# Fitting a helical minibinder to a grass mitochondrial glycoprotein domain

The surface that this binder covered ran along a long helix near the C-terminus of the target, a mitochondrial glycoprotein domain-containing protein from the grass family, Poaceae. The helix displayed a mixture of hydrophobic, polar and charged side chains, and beside it lay the target's N-terminal segment and several loops rich in acidic residues. An 87-residue minibinder laid two helices across this surface.

Every structure and binding outcome described here was computed, and none was measured.

Target sequence: DHPNDFTELGFEEPTPEDFPFEMVDEDGMSVVILKRDYKDEKIEVIVSMPNVEGDPEFDEDDEGDDEDAAKDDDDEDEDGQESSLSMKVIVSKESGPNLEFTCTAFHEEITIDDMMIAEKTESDSEKFPFEGPEFTELPPNVQKGLFKFLEVRGVTLTTTNFMHDYMITKQTKEYVRWMTKLKGLVQ

Starting binder sequence: QRRRERERLVRRLARAFLRRLRRIMRLYARLARRAARRARRPSGDDDDGRRRQAAARARSSRRFRRMLKLLAMAFKLMIEILEALRR

Each trial made one swap in the running best, which was initially the starting design. A swap was carried forward only if it improved the prediction.

## The long target helix and its flanks

Trial 1 put F17Y into the binder's first helix, and with it the binder was predicted to bind less tightly. The phenylalanine had rested against target M179 and L182, both hydrophobic. The tyrosine only grazed target Y175, and the binder shifted, with its L21, I24 and L27 losing contacts while the second helix picked up others. A hydroxyl is costly to bury without a hydrogen-bond partner, which may explain why the ring left its patch.

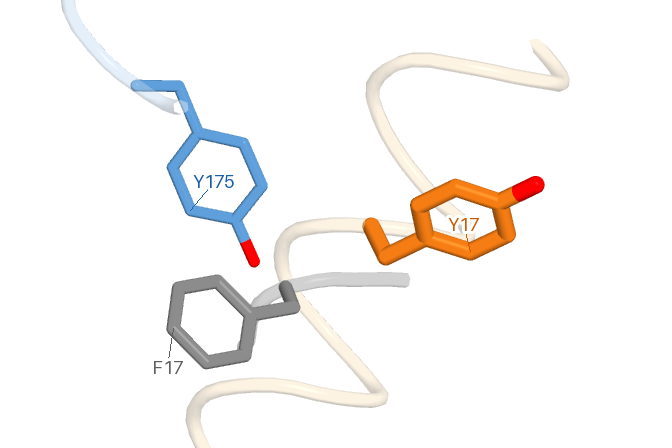
F17Y near target Y175, with the old binder laid onto the new pose, the old side chain in gray, the new one in orange and the target residue in blue. Dashes in these pictures mark polar contacts in a single prediction; the text follows the consensus of the predictions, so the two can differ.

Trial 2 made the R63E mutant, in the second helix, and predicted binding diminished. The arginine had formed salt bridges with target E13 and D165. Glutamate placed a negative charge close to those same acids, probably turning attraction into repulsion.

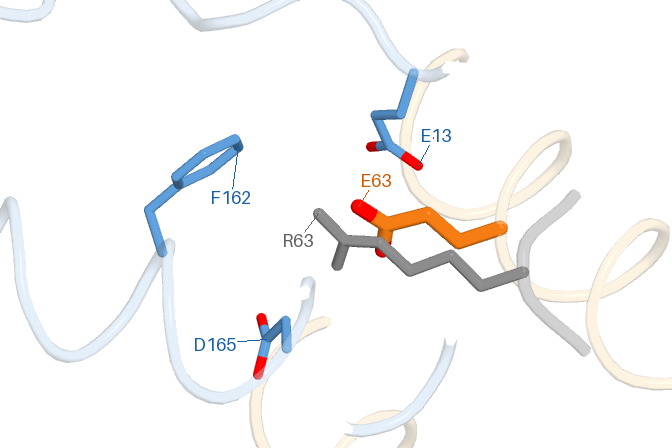
R63E with target E13, F162 and D165.

In the K69F variant of trial 3, the binder's modelled hold on the target was essentially unchanged. The lysine, on the second helix, had lain against target F11, whereas the phenylalanine met target L9. Nearby, binder L70 lost target F11, and binder M73 traded target L9 and F11 for F6. The ring seems to have reshuffled the packing on the target's N-terminal segment for no net gain, and it was not kept.

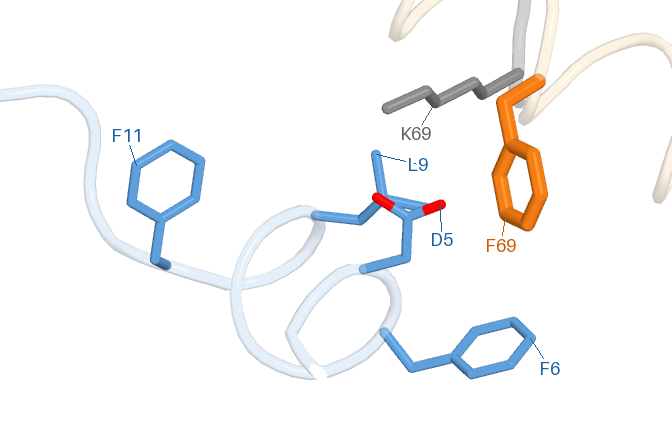
K69F with target D5, F6, L9 and F11.

When I81H was applied in trial 4, binding was predicted to weaken greatly. The isoleucine, late in the second helix, had nestled among target M179, L182 and K183. With histidine there, the binder could not be placed reliably on the target, so there were no new contacts to interpret. A flat, polar ring was presumably a poor substitute for a branched hydrocarbon in this largely greasy spot.

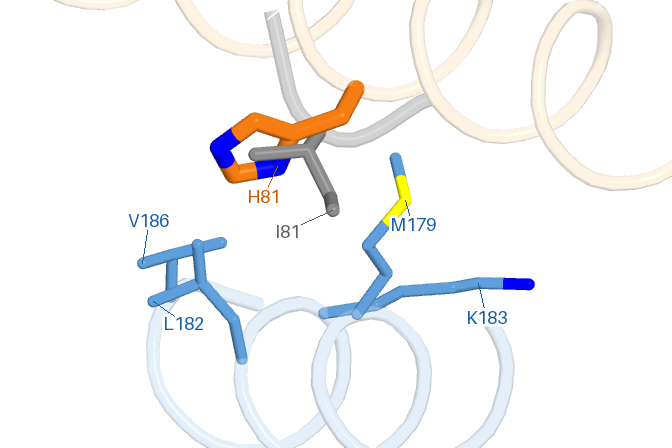
I81H, with the variant laid onto the earlier design's pose, beside target M179, L182, K183 and V186.

Trial 5 moved one position back, and the E80D variant's computed grip was no tighter or looser than before. Aspartate is one methylene shorter than glutamate, yet it kept both the packing and the salt bridge with target K183. Binder R38 and M73 lost contacts elsewhere at no evident cost. Either acid seemed to serve, and E80 stayed.

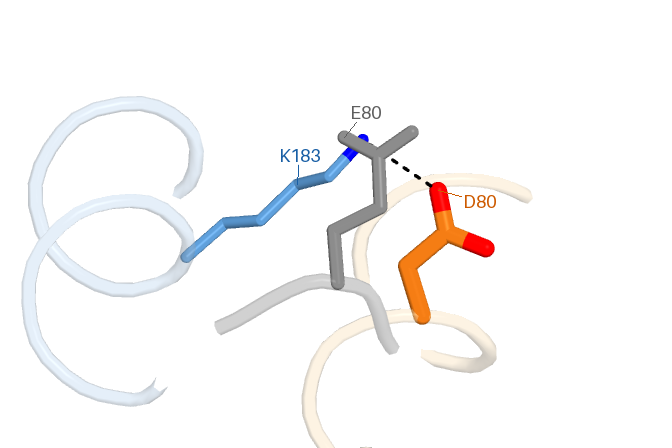
E80D with target K183.

According to the prediction for trial 6, R20H made the binder worse at holding the target. Both the arginine and the histidine, on the first helix, leaned on target Y175, and the only contact lost was a distant one between binder R38 and target H107. That contact had also disappeared harmlessly with E80D, so the contacts did not explain this result.

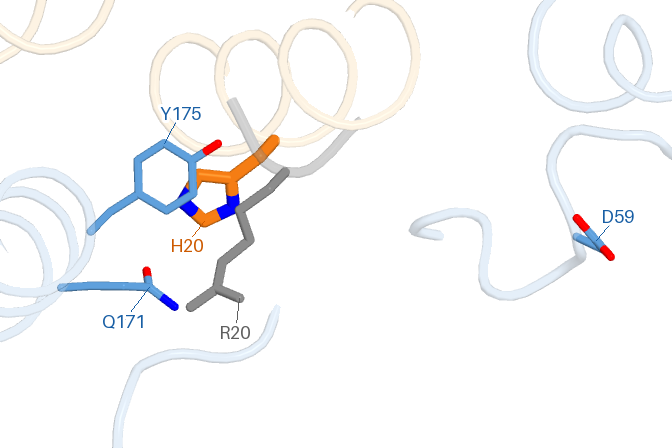
R20H with target D59, Q171 and Y175.

With L77P, in trial 7, the binder appeared in the model to bind far less tightly. The leucine had reached from the second helix to target V176 and M179, and the proline variant had no dependable binding position. Proline lacks the backbone NH needed for helical hydrogen bonding, so it probably distorted the helix as well as removing a well-placed hydrophobic side chain.

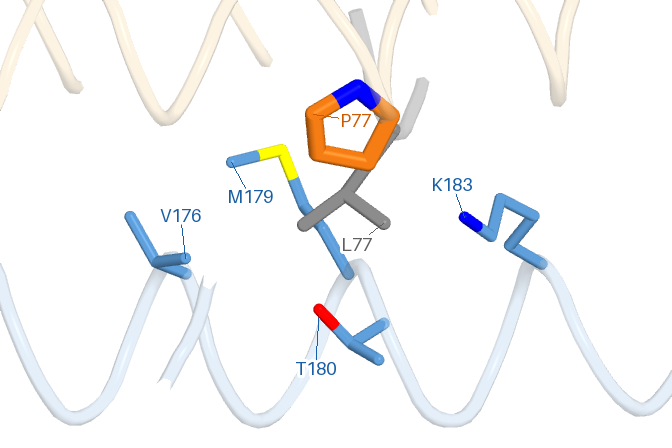
L77P with target V176, M179, T180 and K183.

## Beside the acidic loops

Trial 8 produced the R26K mutant, and predicted binding was preserved. The arginine, on the first helix, had only brushed target V52, while the lysine formed a salt bridge with target D75. An exposed salt bridge to a flexible loop often adds little, because water already satisfies both charges, and that may have been the case here. The starting design remained the running best.

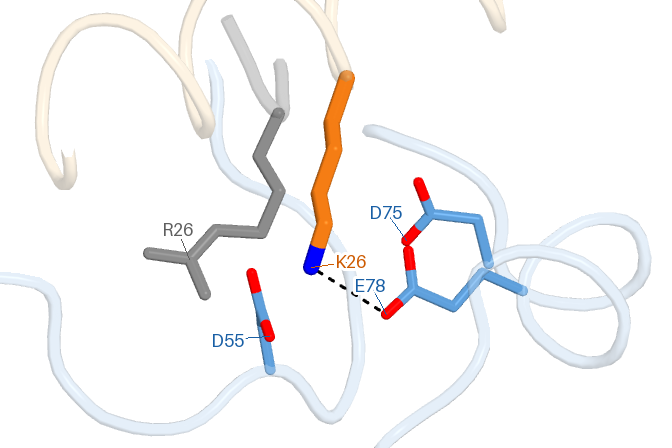
R26K with target D55, D75 and E78.

## Along the face of the long helix

In the L70N variant of trial 9, the binder's predicted hold was weaker. The leucine, on the second helix, had spanned two parts of the target, touching F6 and F11 in the N-terminal segment and T172 and K173 on the long helix. Asparagine touched only target L9 and T172. Binder I24 and M67 also lost contact with target T172, although binder Y28 gained a hydrogen bond to it. A polar amide probably could not replace leucine against the aromatic rings.

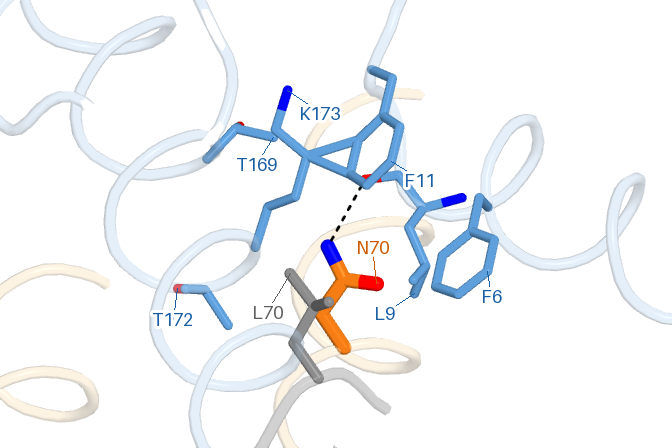
L70N with target F6, L9, F11, T169, T172 and K173.

When F17P was applied in trial 10, the computed binding weakened sharply. Proline touched target Y175 in place of M179 and L182, the binder shifted, and its R20, I24 and L27 lost contacts. Both swaps at position 17 had thus given up the same hydrophobic patch. Proline's larger penalty plausibly came from removing the aromatic ring and straining the first helix at once.

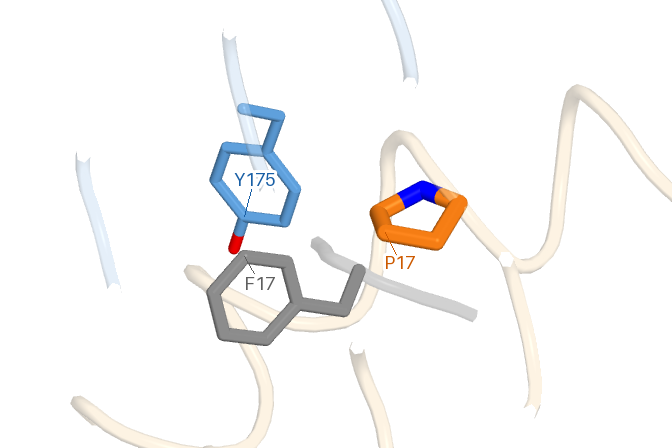
F17P near target Y175, with the old binder laid onto the new pose.

In trial 11, the A74L variant's modelled grip was looser than before. The alanine, on the second helix, had made only glancing contact with target V176 and M179. Leucine pressed against target Y175 and V176, but the binder moved, separating its L21 from target Y175 and its L27 from target P50. The larger side chain may have acted as a wedge, gaining local contact at the expense of the wider fit.

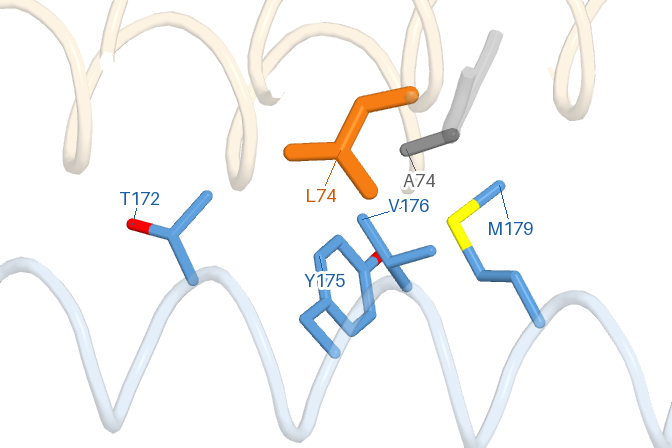
A74L with target T172, Y175, V176 and M179.

## The loops around target H107

According to the prediction for trial 12, R34F made the binder better at holding the target. The arginine, far along the first helix, had lain against target E82 and H107 and formed a salt bridge with E82. Phenylalanine gave up that bridge and settled against target H107 and E108, while binder R38 lost its contact with H107. An aromatic ring can pack well against histidine and the carbon stem of glutamate, which may have been worth more than the polar contacts it replaced. The R34F design became the running best.

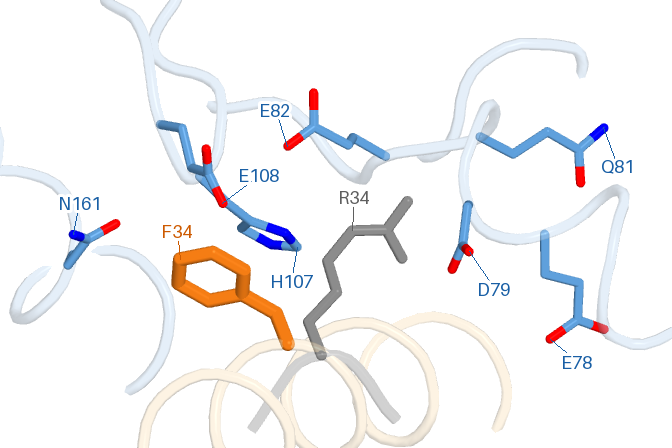
R34F with target residues including E82, H107, E108 and N161.

## From the middle of the long helix to its tip

With L70H added in trial 13, the binder was predicted to bind far less tightly than the new running best. Histidine kept leucine's contacts with target T172 and K173 but lost F6 and F11, and binder M67 came away from target I168. Asparagine had lost the same phenylalanines. Together, the two swaps suggested that position 70 needed a hydrophobic side chain able to reach both the N-terminal segment and the long helix.

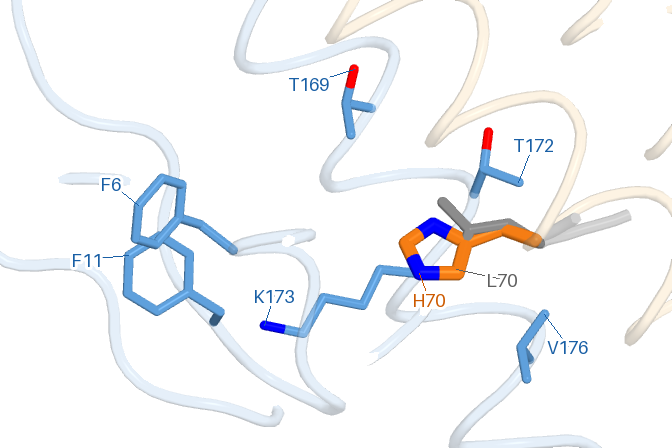
L70H with target F6, F11, T169, T172, K173 and V176.

Trial 14 made the Y28F mutant, in the first helix, and computed binding stayed about level. The tyrosine had rested on target I168, which the phenylalanine scarcely reached, while binder R66 gained a hydrogen bond to target T169. The hydroxyl seemed dispensable here, but removing it brought no advantage, so Y28 stayed.

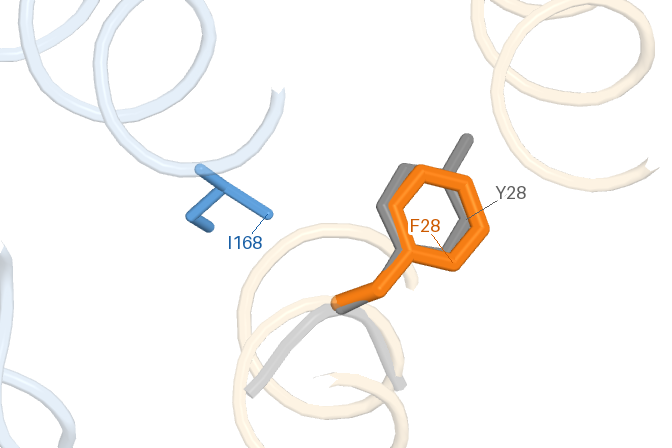
Y28F with target I168.

In the L85V variant of trial 15, the binder's expected hold was much the same. Leucine and valine both met target V186 from the end of the second helix, and a new salt bridge between binder R37 and target E108 brought no evident net benefit. A smaller hydrophobic residue apparently sufficed at this edge, though the swap was not carried forward.

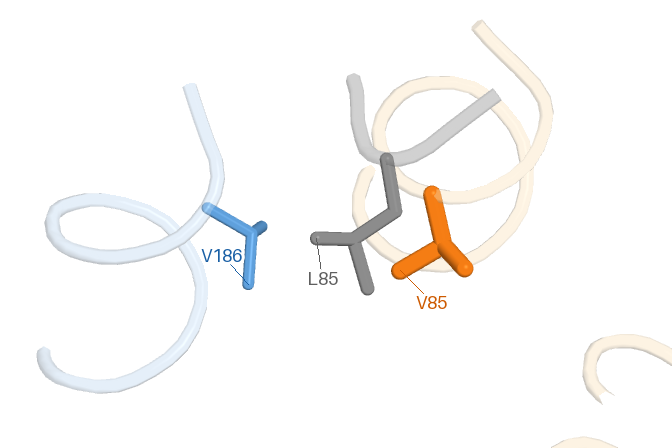
L85V with target V186.

## Where the first helix met the loops

When R26A was applied in trial 16, binding was predicted to persist about unchanged. In the model of the running best, the arginine now formed a salt bridge with target D55, whereas alanine made no consistent contact. Neither lysine nor alanine had made a clear difference, which suggested that salt bridges from this position contributed little. R26 was retained.

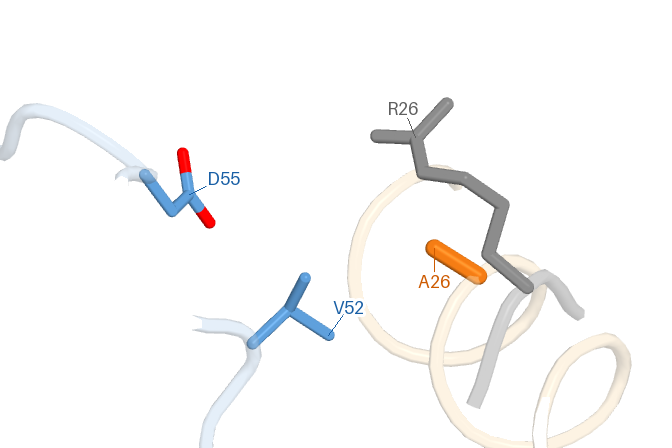
R26A with target V52 and D55.

In trial 17, the R30E variant's predicted grip was tighter than before. The arginine, one helical turn from binder F34, had merely skimmed target V52, Q81, S83 and H107. Glutamate tucked against target E82, S83 and H107, forming hydrogen bonds with the backbone and side chain of S83 and with H107. Elsewhere, binder R19 gained contact with target P56, and binder R38 with target N161.

An acid might seem an odd match for such an acidic target, but a backbone NH, a serine hydroxyl and a histidine ring can all donate hydrogen bonds to a carboxylate. That local fit probably outweighed the surrounding negative charge, and R30E was kept.

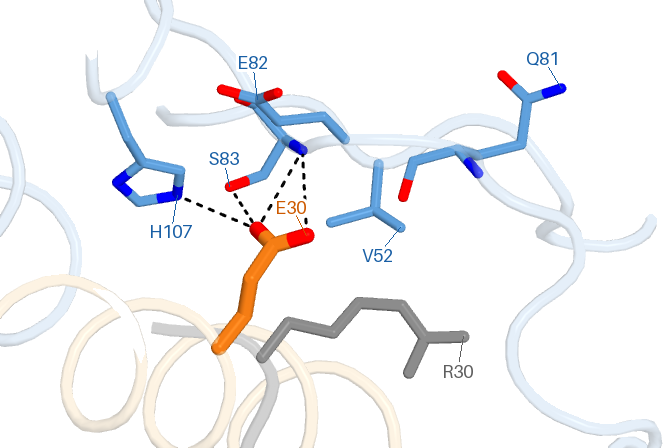
R30E with target V52, Q81, E82, S83 and H107.

## The whole interface

The best design overall carried R30E and R34F. It was predicted to bind far better than the starting design, and its interface was modelled with confidence.

Final binder sequence: QRRRERERLVRRLARAFLRRLRRIMRLYAELARFAARRARRPSGDDDDGRRRQAAARARSSRRFRRMLKLLAMAFKLMIEILEALRR

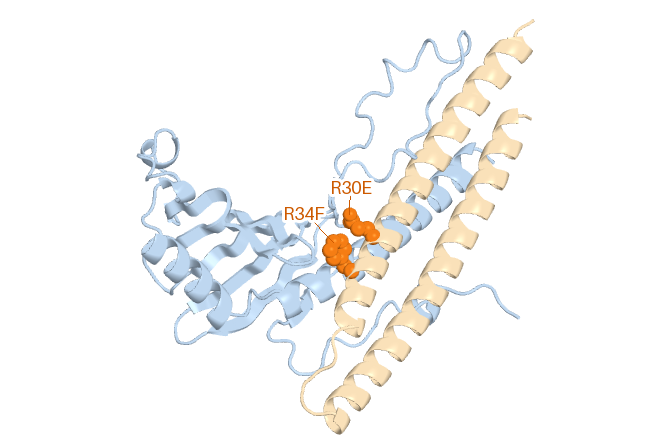
The whole final complex, with the target in pale blue, the binder in pale orange and the changed side chains, E30 and F34, as orange spheres.

Along the target's long helix, the predictions favored hydrophobic side chains: binder F17 near target M179, L77 on V176 and M179, I81 among M179, L182 and K183, and L70 linking the helix to target F6. Position 74 did better with alanine than with bulkier leucine. At the loops, they favored a hydrogen-bond acceptor at binder position 30, facing target S83 and H107, and an aromatic ring at 34, against target H107 and E108.

The preferred charge depended on the immediate neighbours. Binder position 63 did better positive, beside target E13 and D165, while either acid served at 80, opposite target K183. Arginine was favored over histidine at 20 for unclear reasons, and positions 26, 28, 69 and 85 tolerated the swaps tried. The predictions argued against proline within the contacting helices, polar groups on the hydrophobic patches, extra bulk at position 74 and an acid pointed directly at the target's E13 and D165.